The starting design was an antibody Fv, a heavy chain (HC) paired with a light chain (LC), set against an AlpA family phage regulatory protein from an unclassified Acidovorax. Every structure here was computed, so each effect on binding is a prediction rather than a measurement.

Target: MALKAIPIQPDGADTDVPLKLIRRAELANMLGISRSMTYLKGKPDSRYFDPLFPVPIRIGVRMRCFLLSDVKKYLDALAQQRLAA

Starting design: VH: DVQLQESGPSLVKPSQTLSLTCSVTGDSVSRQFWSWIRKFPGNRLEYMGYVDSRGKAYYNPSLKSRISITRDTSKNQYYLDLNSVTTEDTATYYCANGITGYWGQGTLVTVSA VL: DIVLTQSPATLSVTPGNSVSLSCRASQSVGAFLHWYQQKSHESPRLLIKYVIFLESGIPSRFRGRGRGTRFRLSINSVETEDFGMYFCQQQLGRIPTFGGGTKLEIK

A model of the two together, with the target as the first chain:
């Protein structure tokens, strides 16, 4: 599955560092977990809470997305945990 | 800036033990995990095994009876020992960090009488 | 043991054209699928980590996609420096494994 990124570029759009974002459904598909689990992993009161899980950011009034750079950091952490287990 | 460098013999006789050293600079072998990978003639890659941050080693089952991977944190090195080699063990041997994806330059080891 | 099957084994292309390389896993590897390039007489070079993430210094003509068991590496407008071997690697299992490789060669 190809992940869809929503670039955010400031006015003057020639930056070399575009922000790339994905929505929760795409993050869930990428991680191979349910959309509900992505909420539980980010919720401090949940028994499934993961302090390393990416924190969503707000885009505009009602849209929440995840930075792909944060997702990559999370995947790096998971890989280290699996190999050390 | 992480660098890995393989060293050891380029020629080993059948039935002997192949011993290689990987010297690491720019990172500590006590972190993450550190691998040995080999490339056979014909471009096939085989992941041989790794040592984790605790110093425990994990081996490809096809090699488990013959392989040992150890480390020396004071020298910042880790090692491959492969016992009872045959000509089929002729390959280029690489050390690599499995998290960062950095590899050494590789060293060709020929097993021949 | 997670087996990765790459196809085709050899892919001949004229520079400027685009190609797509396949990697199929014997079981789901989630996002833990990486792509390496190896040119003659060089060490493997990590191109793409976790299916989609280009490593620093890798041209944007390289793109990864897929999930679960089916993955592809695309090279848009192949350049002469792109010829060589391409390997996928899974990093989900206890022992990472590689695919058999695809040789990208000039047509």
């Amino acid at each position: 599955m190809a992940l869809k990124a929503i670039p955010i570029q400031p006015d003057g759009a020639d930056t070399d560092v575009p922000l790339k974002l994905i929505r929760r459904a795409e993050l869930a598909n990428m991680l191979g977990i349910s959309r509900s689990m992505t909420y539980l992993k980010g919720k401090p009161d949940s028994r499934y809470f993961d302090p390393l899980f990416p924190v969503p950011i707000r885009i505009g009034v009602r849209m929440r997305c995840f930075l792909l750079s944060d997702v990559k950091k999370y995947l790096d952490a998971l890989a280290q945990q699996r190999l050390a287990a | 800036d992480v660098q890995l460098q393989e060293s050891g013999p380029s020629l080993v006789k059948p039935s002997q033990t192949l011993s290689l050293t990987c010297s690491v600079t720019g990172d500590s072998v006590s972190r993450q995990f550190w691998s040995w990978i080999r490339k056979f003639p014909g471009n096939r890659l085989e992941y041989m095994g790794y040592v984790d941050s605790r110093g425990k080693a994990y081996y490809n089952p096809s090699l488990k009876s013959r392989i040992s991977i150890t480390r020396d944190t004071s020298k910042n090195q880790y090692y491959l020992d492969l016992n009872s080699v045959t000509t089929e063990d002729t390959a280029t041997y690489y050390c690599a960090n499995g998290i960062t994806g950095y590899w050494g330059q590789g060293t060709l080891v020929t097993v021949s009488a | 043991d997670i087996v990765l099957t790459q196809s085709p084994a050899t892919l001949s292309v004229t520079p400027g054209n685009s190609v797509s390389l396949s990697c199929r896993a014997s079981q789901s590897v989630g996002a833990f699928l990486h792509w390496y390039q190896q040119k003659s007489h060089e060490s493997p070079r990590l191109l793409i980590k976790y299916v989609i993430f280009l490593e620093s210094g890798i041209p944007s003509r390289f793109r990864g996609r897929g999930r679960g068991t089916r993955f592809r590496l695309s090279i848009n407008s192949v350049e002469t420096e792109d010829f060589g071997m391409y390997f996928c690697q899974q990093q989900l299992g206890r022992i990472p494994t590689f695919g058999g490789g695809t040789k990208l060669e000039i047509k």

Numbering runs sequentially along each chain, and residues without an HC or LC label belong to the target. The Fv lay mainly along the target's C-terminal helix. LC F32, LC Y50 and LC F53 covered the stretch from L68 to R82, while LC K49 and LC E55 formed salt bridges with D76 and K72. The LC also reached N29 and M30 on another helix. At the far end of the site, HC F33 and HC Y50 rested against L83. The best design at any point served as the parent for the next mutant.

The first mutant carried LC L92M in CDR-L3, where leucine had packed against R82. The model said this left the interface intact. Methionine made the same contact, suggesting that either hydrophobic side chain could lie along the arginine. The parent was kept.

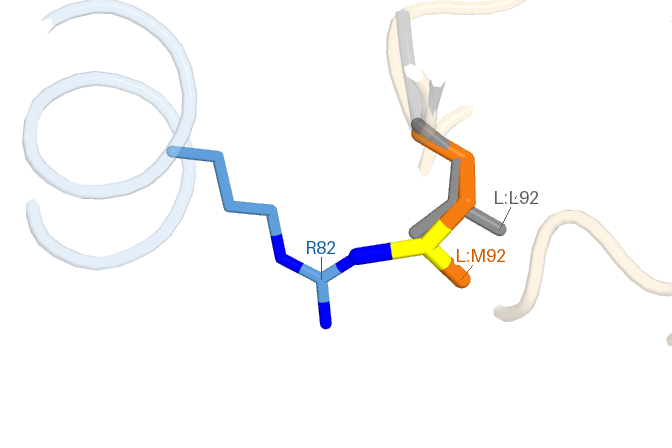
LC L92M beside target R82, with the old side chain in gray, the new one in orange and target residues in blue. In every panel, a dashed line is a polar contact in that particular model; the text goes by what most predictions agree on, which may be fewer bonds.

Next came LC F32I, LC Y50I and LC F53W together. LC F32 had touched L75, L78, A79 and R82; LC Y50 had packed against K72, L75 and D76, hydrogen bonding to the latter two; and LC F53 had touched M30, L68 and K72. With these substitutions, predicted binding was greatly weakened, and the mutant was dropped. It had no reliable placement on the target. Losing two rings and enlarging another may have spoiled the fit, but the effects could not be separated.

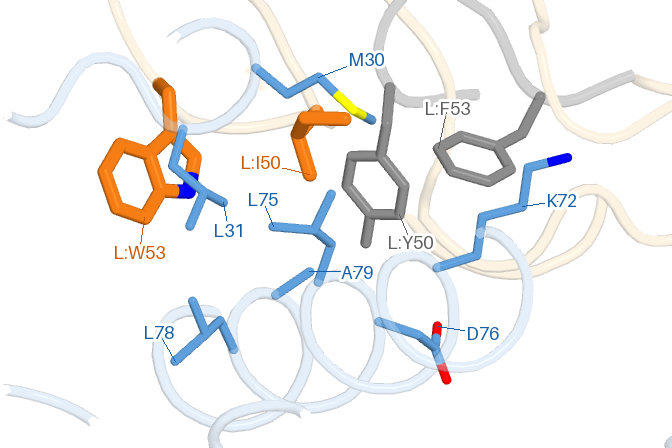
LC Y50I and LC F53W with target M30, L31, K72, L75, D76, L78 and A79.

LC G30V, LC F53S and LC R94G were then combined. LC G30 had grazed M30 and LC R94 had grazed L83 and A85, while LC F53 sat against M30, L68 and K72. The result was predicted to be a far looser binder than the parent, which stayed. The model could not settle on an arrangement. Serine would cover much less surface than phenylalanine, though the other substitutions may also have mattered.

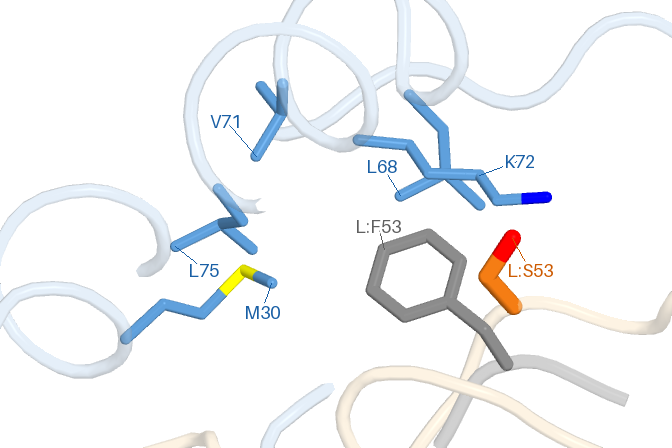
LC F53S with target M30, L68, V71, K72 and L75.

HC D52N changed a CDR-H2 aspartate that had only brushed A84. Contact with the target was expected to strengthen, and this mutant became the parent. The asparagine hydrogen bonded to the backbone of L83 and A84. New backbone bonds also appeared from HC R54 and HC Y58 to A85, and from LC R94 to R82. A helix's C-terminal end exposes carbonyl oxygens, so replacing a negative carboxylate with an amide that can donate hydrogen bonds probably suited this spot.

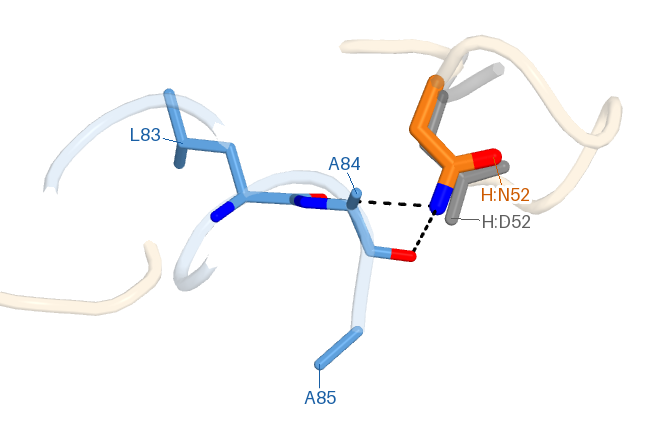
HC D52N with target L83, A84 and A85.

The following mutant combined LC F32Y, LC F53H and LC R94Y. The phenylalanines had covered the helix, LC F32 from L75 to R82 and LC F53 at L68 and K72, and LC R94 had bonded to the R82 backbone. The model said the interface was severely weakened, so the parent remained. No dependable complex emerged. More polar rings may have fitted poorly against the leucines, but replacing the arginine could have contributed too.

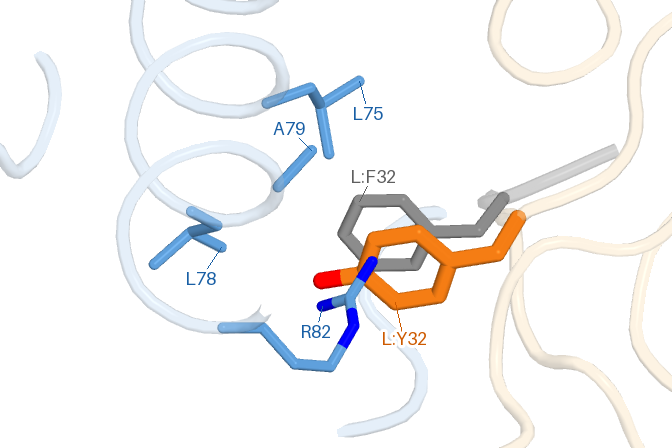
LC F32Y, overlaid on the parent's pose, with target L75, L78, A79 and R82.

LC G30N added a side chain in CDR-L1, where glycine had scarcely reached M30. When it was introduced, predicted binding improved, and the substitution was carried forward. Asparagine packed against L31, although neighboring LC A31 lost its contact with L75. The gain may have come from filling space at the edge of the site with a small, neutral group.

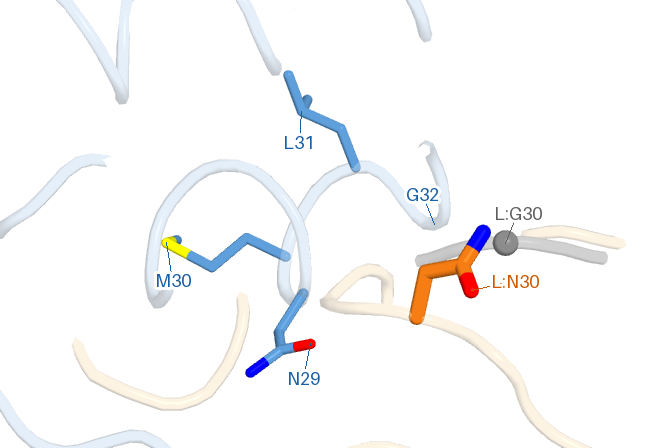
LC G30N with target N29, M30, L31 and G32.

HC K56R exchanged a CDR-H2 lysine that had lightly touched A85. The mutant was predicted to bind about as tightly as the parent and was not adopted. Arginine stayed just as peripheral, while HC N52 gained packing against A84. With so little contact, the choice of positive side chain probably mattered little.

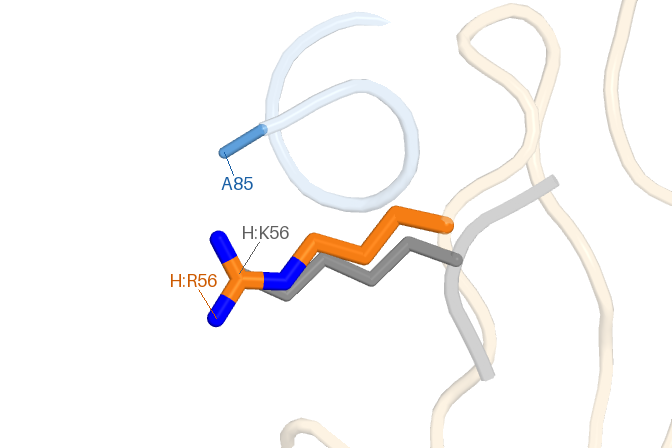
HC K56R near target A85.

HC G98Q altered a CDR-H3 glycine that had no lasting contact with the target. Binding was expected to persist unchanged, and the parent stood. Glutamine reached L83, but HC N52 lost its bond to the A84 backbone, so the gain and loss may have canceled.

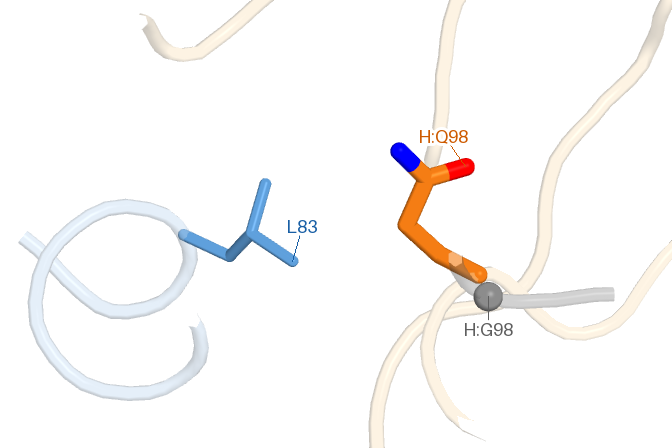
HC G98Q near target L83.

HC R54L replaced a CDR-H2 arginine that, in this parent, only skimmed A84. The model said the interface held about as well as before. Leucine made no consistent contact, which suggested that the arginine had contributed little. The substitution was not kept.

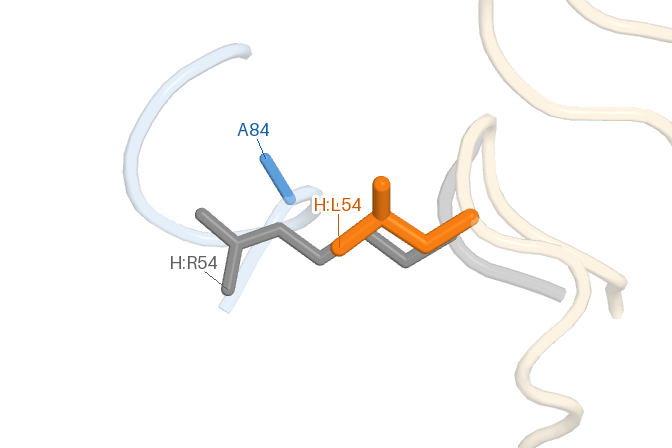
HC R54L near target A84.

LC F32L was tested alone, at the CDR-L1 ring lying against L75, L78 and R82. Predicted binding was weakened, and the parent was retained. Leucine touched L75, L78 and A79 but not R82. The surroundings shifted too: LC A31 gained packing against L31 and L75, and LC G68 bonded to the N29 backbone, but the LC N30 contact with L31, the LC A31 backbone bond to M30 and the LC E55 salt bridge were lost. Hydrophobicity alone seemed insufficient, perhaps because a broad, flat ring spanned the helix better.

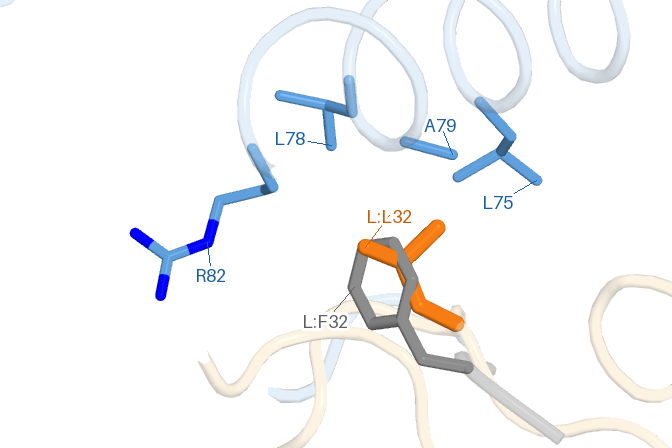
LC F32L with target L75, L78, A79 and R82.

LC F32H, LC Y50T and LC F53D then changed the aromatics that together covered L68, K72, L75, D76, L78 and R82. The mutant was predicted to be a much looser binder and was set aside. Its position on the target was uncertain. Smaller, more polar side chains would plausibly leave the leucines poorly covered, though no single substitution could be blamed.

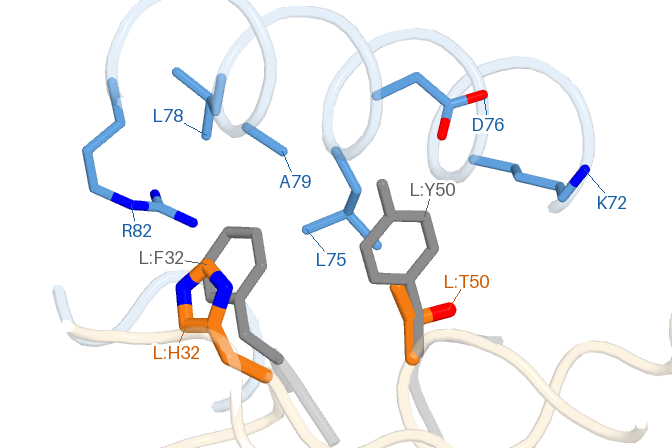
LC Y50T and LC F32H, overlaid on the parent's pose, with target K72, L75, D76, L78, A79 and R82.

Another mutant joined HC F33M, LC N30D and LC I52V. The old residues had packed against L83, packed against L31 and brushed L68, respectively. Contact with the target was expected to weaken, so the parent stayed. Methionine still met L83 and valine reached L3, while HC N52 and LC Q91 gained packing against A84 and L83. The aspartate, however, only grazed M30, L31 and G32. A negative charge may have been unwelcome at that helix end, but this was not tested separately.

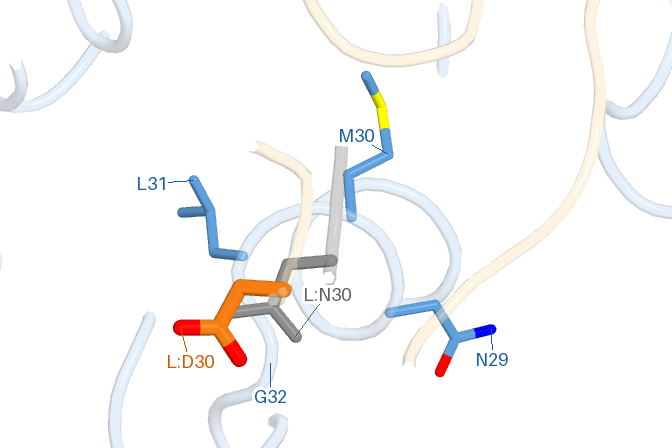
LC N30D with target N29, M30, L31 and G32.

HC R54I returned to the arginine at the fringe of A84. The model said the interface was essentially intact, and the parent was again kept. Like leucine, isoleucine found no stable contact, supporting the idea that this position bore little load.

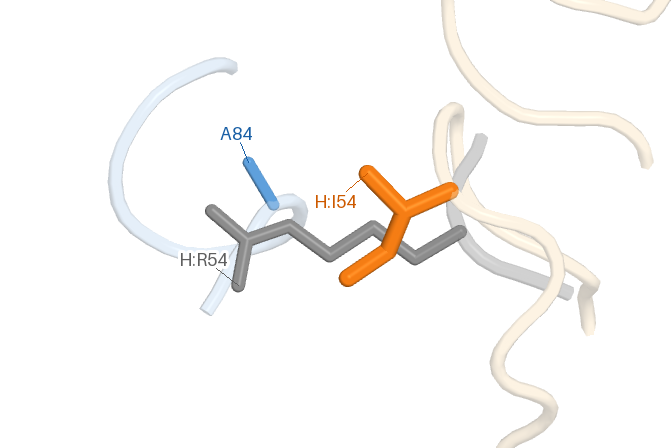
HC R54I near target A84.

LC F53D was then made by itself, replacing the CDR-L2 ring against L68 and K72. Predicted binding was sharply weakened, and the mutant was discarded. Aspartate hardly reached either residue, and LC F32 lost its packing against L78 and R82, although HC N52 gained contact with A84. A nearby lysine might seem to invite an acid, but the ring had probably served to cover L68 and the lysine's hydrocarbon stem, helping seat the rest of the LC.

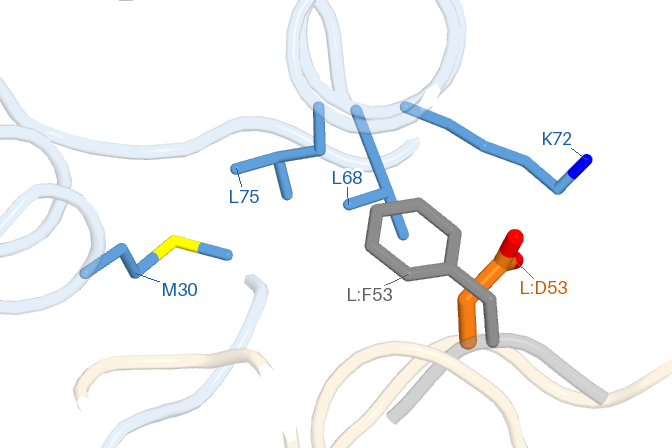
LC F53D with target M30, L68, K72 and L75.

HC F33P, HC Y58H and LC V51I were introduced together. HC F33 had packed against L83, HC Y58 had bonded to the A85 backbone, and LC V51 had made no regular contact. The result was predicted to be a tighter binder and became the parent. Proline and histidine preserved their predecessors' contacts, and isoleucine stayed clear of the target. HC N52 gained packing against A84 and a bond to the A85 backbone, and LC A31 regained L75, while LC L92 and LC R94 lost bonds to R82. The helix end may have settled more snugly against the HC, but no one substitution could be credited.

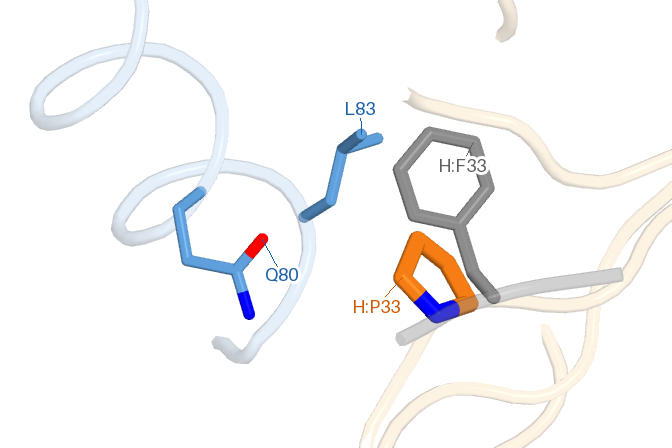
HC F33P with target Q80 and L83.

HC I99L changed a CDR-H3 isoleucine that lay against Q80 and L83. Binding was expected to remain about the same, and the parent was kept. Leucine held L83 but not Q80, and the LC E55 salt bridge with K72 disappeared. The contacts did not explain why those losses cost so little.

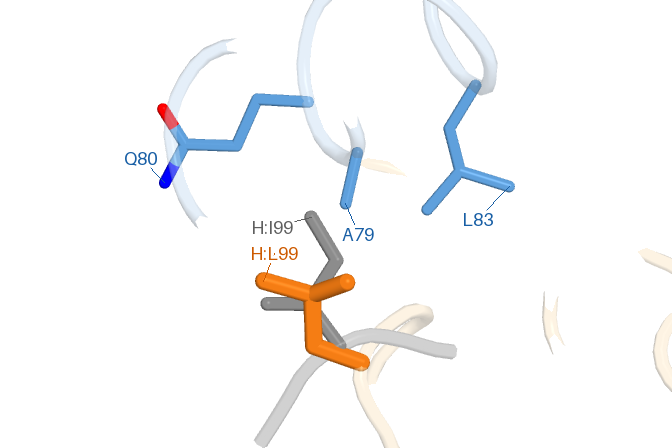
HC I99L with target A79, Q80 and L83.

The best design therefore carried HC F33P, HC D52N, HC Y58H, LC G30N and LC V51I. It was predicted to bind far better than the start, with a confidently modeled interface.

Final design: VH: DVQLQESGPSLVKPSQTLSLTCSVTGDSVSRQPWSWIRKFPGNRLEYMGYVNSRGKAHYNPSLKSRISITRDTSKNQYYLDLNSVTTEDTATYYCANGITGYWGQGTLVTVSA VL: DIVLTQSPATLSVTPGNSVSLSCRASQSVNAFLHWYQQKSHESPRLLIKYIIFLESGIPSRFRGRGRGTRFRLSINSVETEDFGMYFCQQQLGRIPTFGGGTKLEIK

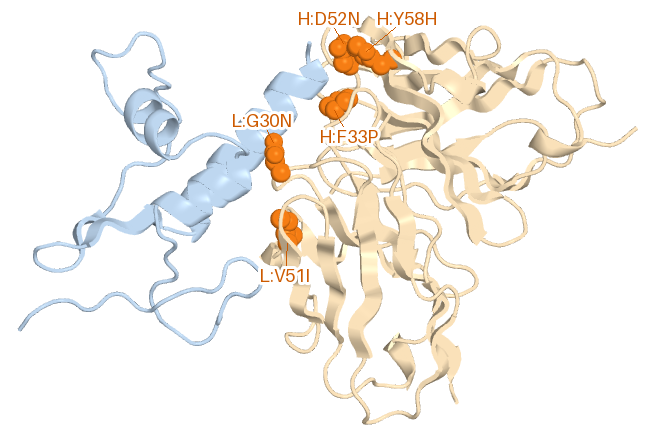
The final complex, with the target in pale blue, the binder in pale orange and side chains that differ from the start as orange spheres.

The predictions favored a binder that covered the target's C-terminal helix with aromatic rings and met its end with hydrogen bond donors. Phenylalanine was preferred at LC 32, over L75, L78 and R82, and at LC 53, over L68 and K72. Between them, LC Y50 packed against the helix and bonded to D76, though it was never varied alone. The salt bridges from LC K49 and LC E55 accompanied this core but were not tested directly.

At the edges, the predictions favored neutral asparagine: at HC 52 for the backbone of L83 to A85, and at LC 30 beside L31. L83 sat against hydrophobic side chains at HC 33, HC 50 and HC 99, with no need for a ring at HC 33 in the final combination. HC 54, HC 56, HC 98, HC 99 and LC 92 tolerated the substitutions tried without gaining from them. The changes to avoid were shrinking LC F32, putting an acid at LC 53 or HC 52, and replacing several of the LC aromatics at once.